The target is spermidine synthase.

Target sequence: MKAEIFESKFWISETNAAVLKSETEILLLKSGFQIVGFTEHYFQPQGFTCVWLLAESHCAIHTFPEKNKSYILLNSCNSEYNKLFQNYFQHSFICL

Starting minibinder sequence: SLSKEERKILIKKLKIAFEEIKEDFKQYIKEIEAVDEDDDDKKIELALKRFEKGLSKIRRVFQQ

Backbone model:
Amino acid sequence: MKAEIFESKFWISETNAAVLKSETEILLLKSGFQIVGFTEHYFQPQGFTCVWLLAESHCAIHTFPEKNKSYILLNSCNSEYNKLFQNYFQHSFICL
Amino acid sequence: SLSKEERKILIKKLKIAFEEIKEDFKQYIKEIEAVDEDDDDKKIELALKRFEKGLSKIRRVFQQ
Repeated sequence: MKAEIFESKFWISETNAAVLKSETEILLLKSGFQIVGFTEHYFQPQGFTCVWLLAESHCAIHTFPEKNKSYILLNSCNSEYNKLFQNYFQHSFICL
Repeated sequence: SLSKEERKILIKKLKIAFEEIKEDFKQYIKEIEAVDEDDDDKKIELALKRFEKGLSKIRRVFQQ
């Protein structure tokens, strides 16, 4: 038997870095994930990427304001938390 | 449930894995900064895939 990896991935229309950071962190915590690290980078002239390191998981956001879309990926070994996050996230953002 | 000693060991391993992830993140930033404004999404998606592959290091911490 091997551990199974569950993905939640979205292209969304929101590109505001502050909005994405605060809302996604809230939804990660609400889903049951424990945050153990965070790193981020702002690109010039625009664009933003961040990664949360979670216990047993990770979540990343990549914004492309010039393309009016952002990419979100959650990889998790916990299917329950992944399903909760997917549901919360789809209700919070317009998914493309 | 983890003991106090087991938790300390896990935290140390996670901190090491996170520092390695930060180096992979720096490489990802270089790849994205090298993409021309006119390049299609495929170059961006390949850089994303390489970065995601590097993130597998966290899974090794929990599989030991």

All structures and binding outcomes here are computed predictions, and none has been measured in an experiment.

## Mutant 1

Q: What does R59S, in the binder's second helix, do to the starting design?

A: Predicted affinity rises. The starting design cannot be placed reliably on the target, whereas the mutant settles with S59 against target I5. A small, uncharged side chain may fit where a long, charged one does not. This mutant becomes the template, the best design so far, on which further changes are made.

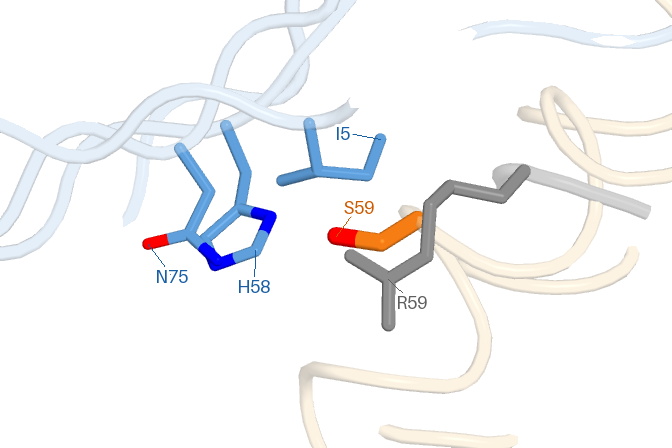
R59S near target I5, H58 and N75, with the old side chain in gray, the new one in orange and target residues in blue. The close-ups each come from a single predicted structure, whose polar contacts are dashed; a bond that most other predictions lack is treated as absent in the text.

## Mutant 2

Q: How does F51Y, also in the second helix, fare?

A: It ranks lower, and the template stays. Binder F51 rests against target V51 and H62, but with tyrosine the binding mode becomes uncertain. The added hydroxyl may be costly to bury there.

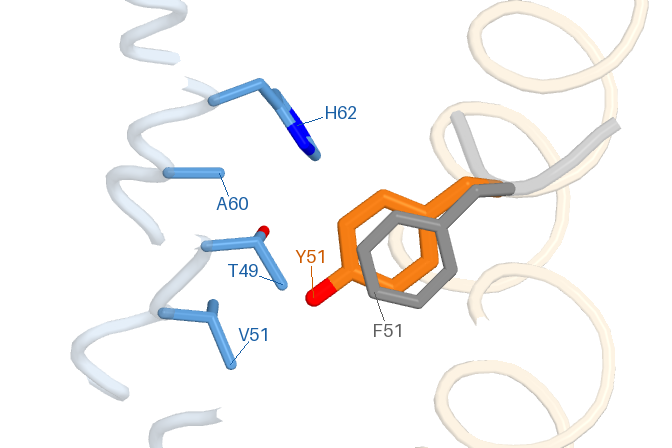
F51Y beside target T49, V51, A60 and H62.

## Mutant 3

Q: What happens with I32F in the first helix?

A: Predicted binding is reduced, so I32 is kept. The isoleucine meets target F43, while the mutant has no dependable placement. A larger, rigid ring probably fits this loop contact less well.

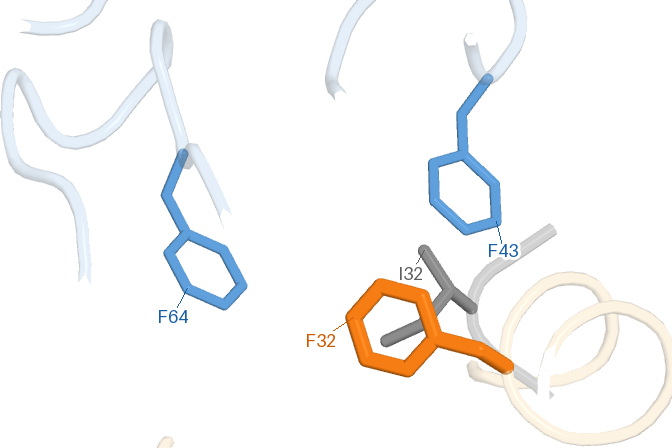
I32F with target F43 and F64.

## Mutant 4

Q: What comes of L10F+L55M, one change in each helix?

A: Predicted binding is essentially unchanged, and neither change is adopted. Binder position 10 has no lasting contact before or after, and methionine at 55 meets target H58 as leucine does. Binder I21 gains target L53 and binder F25 gains target C50 and V51, while binder I58 leaves target L53 and H58. These shifts may cancel out.

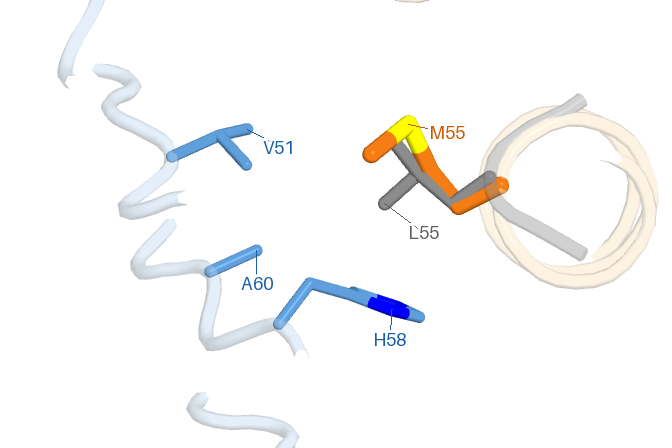
L55M near target V51, H58 and A60.

## Mutant 5

Q: How does L10Y compare with the template?

A: It ranks about the same and is not carried forward. Binder L10 has no consistent partner, and tyrosine only grazes target A55 and E56, which suggests that this position lies at the fringe of the interface.

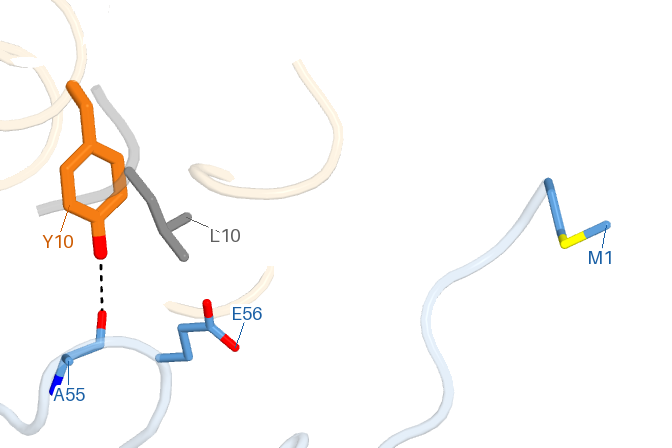
L10Y near target M1, A55 and E56.

## Mutant 6

Q: What is the effect of L55R?

A: Predicted affinity falls, and L55 stays. Leucine lies against target H58, whereas arginine leaves the binder without a clear position. Since methionine is tolerated in mutant 4, the likely difficulty is putting a charge where a nonpolar chain fits.

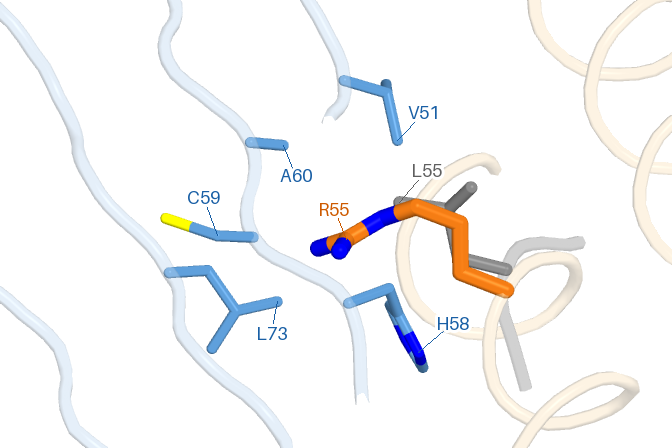
L55R among target V51, H58, C59, A60 and L73.

## Mutant 7

Q: Where does K15I+Y28Q, both in the first helix, rank?

A: It ranks far lower, and the template stands. Binder K15 only brushes target V36 and L53, while binder Y28 contacts target T49 and H62 and hydrogen-bonds to the histidine. The mutant cannot be placed with confidence. Losing the tyrosine's ring and hydroxyl is a plausible cause, but the two changes are not tested apart.

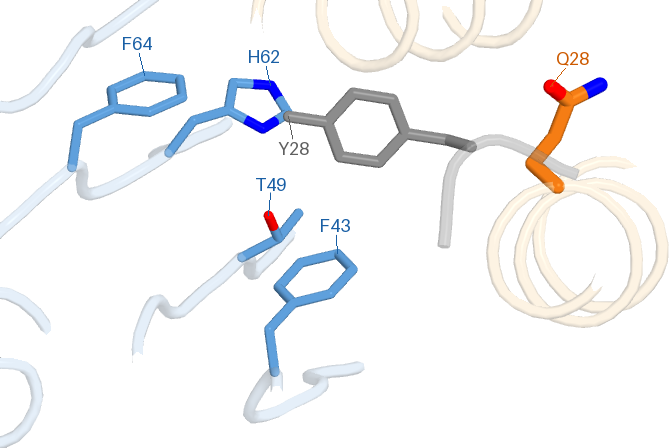
Y28Q with target F43, T49, H62 and F64.

## Mutant 8

Q: What does F25N do in the first helix?

A: Predicted affinity is lower, so the change is dropped. Binder F25 covers the target strand residues T39, E40, H41 and T49, and with asparagine no reliable complex emerges. A small polar amide probably cannot replace that hydrophobic cover.

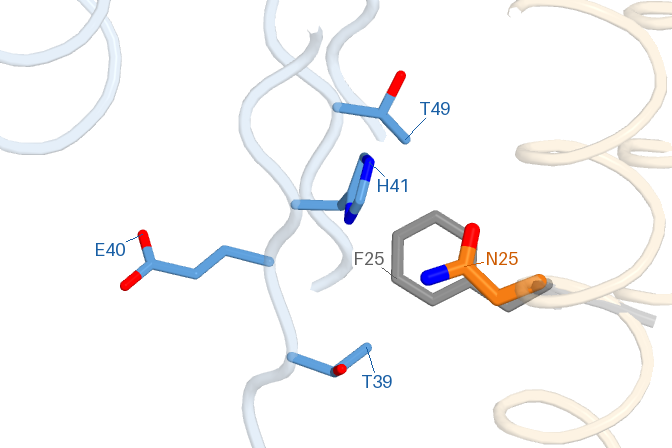
F25N beside target T39, E40, H41 and T49.

## Mutant 9

Q: How does the binder respond to E33G+I44N, one change per helix?

A: Predicted binding is greatly reduced, and neither change is kept. In the template, E33 touches target F43, and I44 touches target F64 and K67. The mutant's placement is uncertain. Glycine may loosen the helix and asparagine may spoil a nonpolar contact, though their shares cannot be separated.

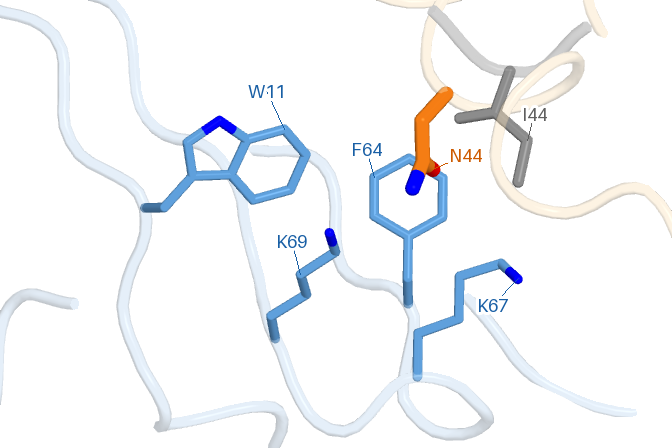
I44N, with the mutant laid onto the template's pose, near target W11, F64, K67 and K69.

## Mutant 10

Q: What follows from F18R+D40S, again one change per helix?

A: Predicted affinity rises sharply, making this the new template. Binder F18 lies over target G37, F38, T39 and L53, whereas arginine hydrogen-bonds to the backbone of target V36. Binder D40 has no regular partner, but serine hydrogen-bonds to target K67.

The binder also shifts. Its I21 gains target T39 and L53 and its F25 gains target C50, while its E33, L48 and I58 lose target F43, F64 and L53, respectively. Either hydrogen bond or the new seating could contribute, and this mutant alone cannot say which.

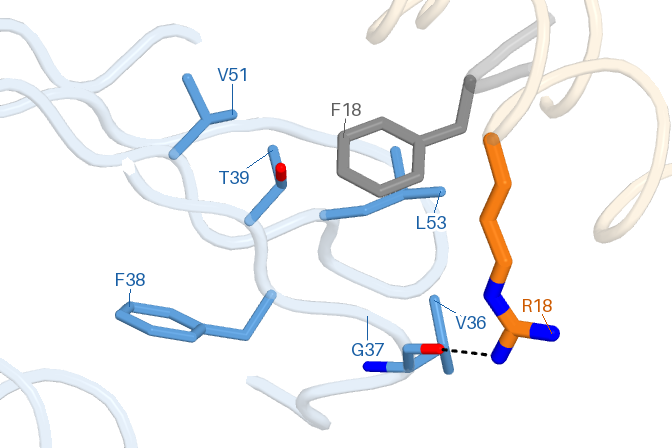
F18R near target V36, G37, F38, T39 and L53.

## Mutant 11

Q: How does F25L fare on this template?

A: Predicted binding is improved, and L25 joins the template. Phenylalanine spans target T39 to H41 and T49 to V51, while leucine keeps only T49. Binder I21 moves from target T39 to V51, and binder F51 loses target T49. The smaller footprint does not explain the gain, although leucine may leave neighboring binder I21 more room.

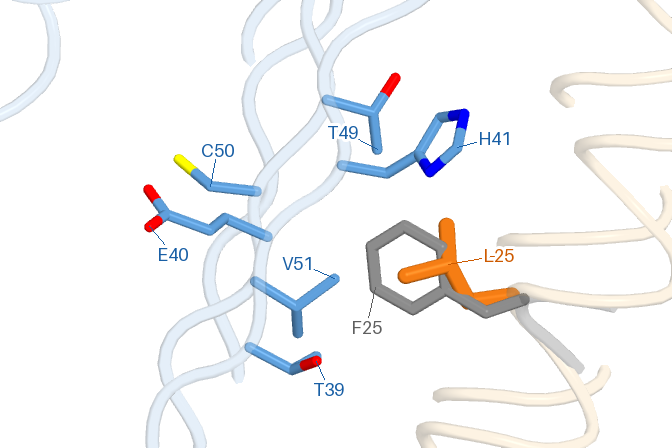
F25L beside target T39, E40, H41, T49, C50 and V51.

## Mutant 12

Q: What is the result of L25F+G54A?

A: Predicted affinity falls steeply, so the template keeps L25 and G54. F25 recovers its broad contact with the target strands, binder I21 loses target V51, and binder Q63 gains target C77. Position 54, in the second helix, makes no sustained target contact as either residue. Undoing the previous change probably costs something, and alanine may add crowding within the binder, but the contacts do not account for so large a drop.

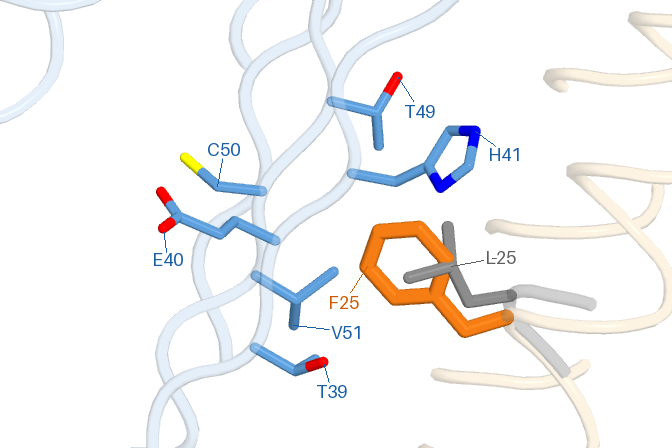
L25F beside target T39, E40, H41, T49, C50 and V51.

## Mutant 13

Q: What happens with D41T+I44Y, early in the second helix?

A: The mutant ranks far lower and is set aside. Binder D41 forms a salt bridge with target K67, and binder I44 sits against target F64 and K67. After the changes, the binding mode is unresolved. Threonine removes the negative charge and tyrosine adds bulk, so either or both could be responsible.

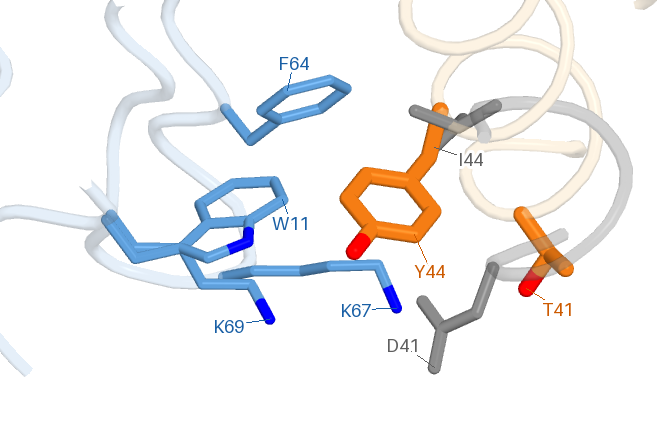
D41T+I44Y near target W11, F64, K67 and K69.

## Mutant 14

Q: What does R18F do by itself?

A: Predicted affinity is lower, and R18 stays. Phenylalanine regains target G37, F38, T39 and L53 but gives up the hydrogen bond to the backbone of target V36, a residue that binder L14 also leaves. This isolates a benefit of arginine on this template and suggests that a hydrogen-bond donor suits the site better than a ring.

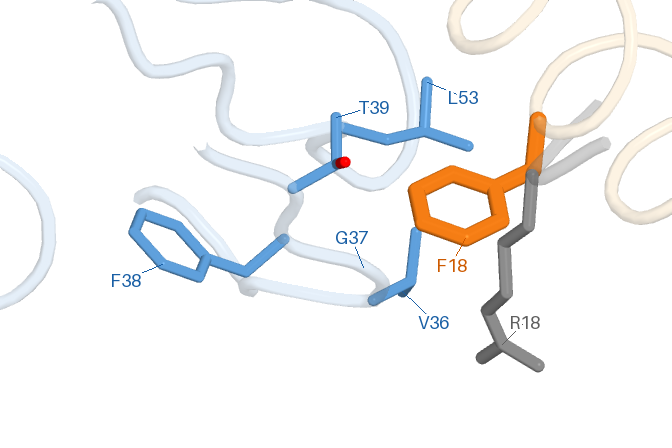
R18F near target V36, G37, F38, T39 and L53.

## Mutant 15

Q: How does I21F+Y28M, in the first helix, compare?

A: Predicted binding is strongly reduced, leaving the template as it is. Binder I21 nestles against target V51 and L53, while binder Y28 meets target F43, T49 and H62. The mutant finds no well-defined position. Methionine cannot reproduce the tyrosine's hydrogen bond to H62, and phenylalanine may be too large at 21, but neither effect is isolated.

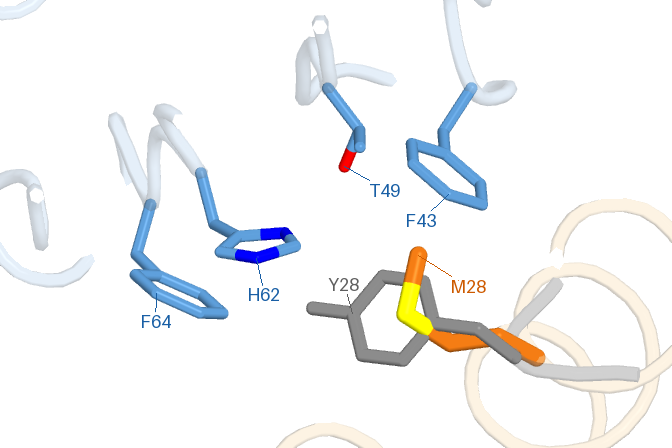
Y28M with target F43, T49, H62 and F64.

## Mutant 16

Q: What comes of I21V+L25F, a helical turn apart?

A: Predicted affinity is higher, and both changes enter the template. Valine gives up isoleucine's contacts with target V51 and L53, while F25 extends beyond target T49 to T39, E40, H41 and V51. Binder R18 moves its hydrogen bond from the backbone of target V36 to that of A55. The backbone of binder L55 now hydrogen-bonds to target H58, and binder I58 reaches target S57. Binder L14 and I44 lose target V36 and K67, respectively.

Since leucine outranks phenylalanine beside I21, the two positions appear coupled: a smaller residue at 21 may make room for the ring at 25.

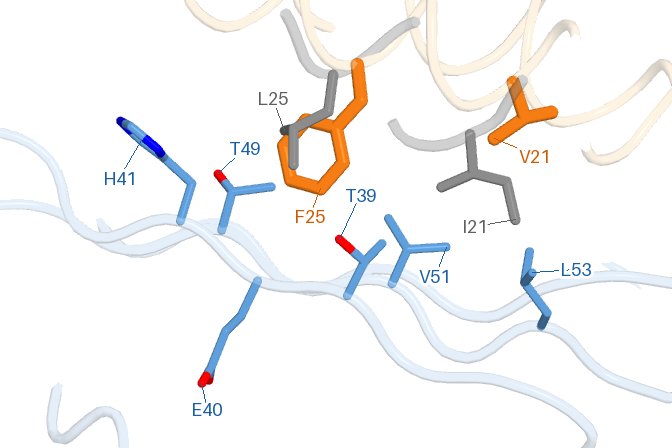
I21V+L25F with target T39, E40, H41, T49, V51 and L53.

## Mutant 17

Q: What is the effect of F25W?

A: Predicted affinity stays about level, and F25 is retained. Tryptophan covers the same target residues. Binder I44 and E52 gain target K67 and H58, respectively, while binder L48 loses target F64 and binder L55 loses its hydrogen bond to target H58. The site seems to accept a larger ring without rewarding it.

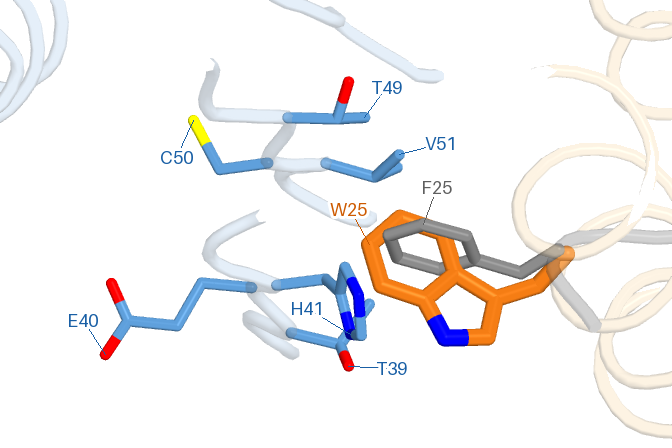
F25W beside target T39, E40, H41, T49, C50 and V51.

## The resulting design

Mutant 16 is the best overall and ranks far higher than the starting design, with a confidently predicted interface. It carries F18R+I21V+D40S+R59S, with position 25 back at phenylalanine.

Final sequence: SLSKEERKILIKKLKIAREEVKEDFKQYIKEIEAVDEDDSDKKIELALKRFEKGLSKISRVFQQ

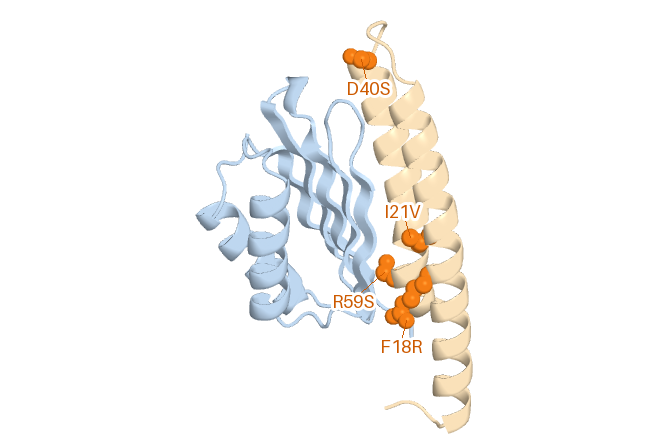
The final complex, with the target in pale blue, the binder in pale orange and the side chains that differ from the start as orange spheres.

## What this target wants from a binder

On the first helix, the predictions favor hydrophobic cover for the target's strands and its loop residue F43. Binder position 25 needs a sizeable nonpolar side chain, apparently matched to position 21: leucine beside isoleucine, or phenylalanine or tryptophan beside valine. Binder Y28 combines ring contact with a hydrogen bond to target H62, and binder I29, I32 and E33 gather around target F43. At binder position 18, arginine reaching the target backbone is preferred to phenylalanine.

On the second helix, the favored design keeps nonpolar I44, L48, F51 and L55 against a target surface that includes W11, V51, H58, H62 and F64. Polar contacts flank this stretch. At one end, binder D41 pairs with target K67. At the other, the small binder S59 hydrogen-bonds to target N75, and binder F62 and Q63 hydrogen-bond to the backbone of target A3.

The predictions disfavor arginine at binder positions 55 and 59, asparagine at 25, phenylalanine at 32 and tyrosine at 51. Every mutant replacing binder Y28, D41 or I44 ranks far lower, though always with a second change present. More contact alone does not ensure higher predicted affinity, and a side chain's fit with its neighbors seems to matter as much as its reach across the target.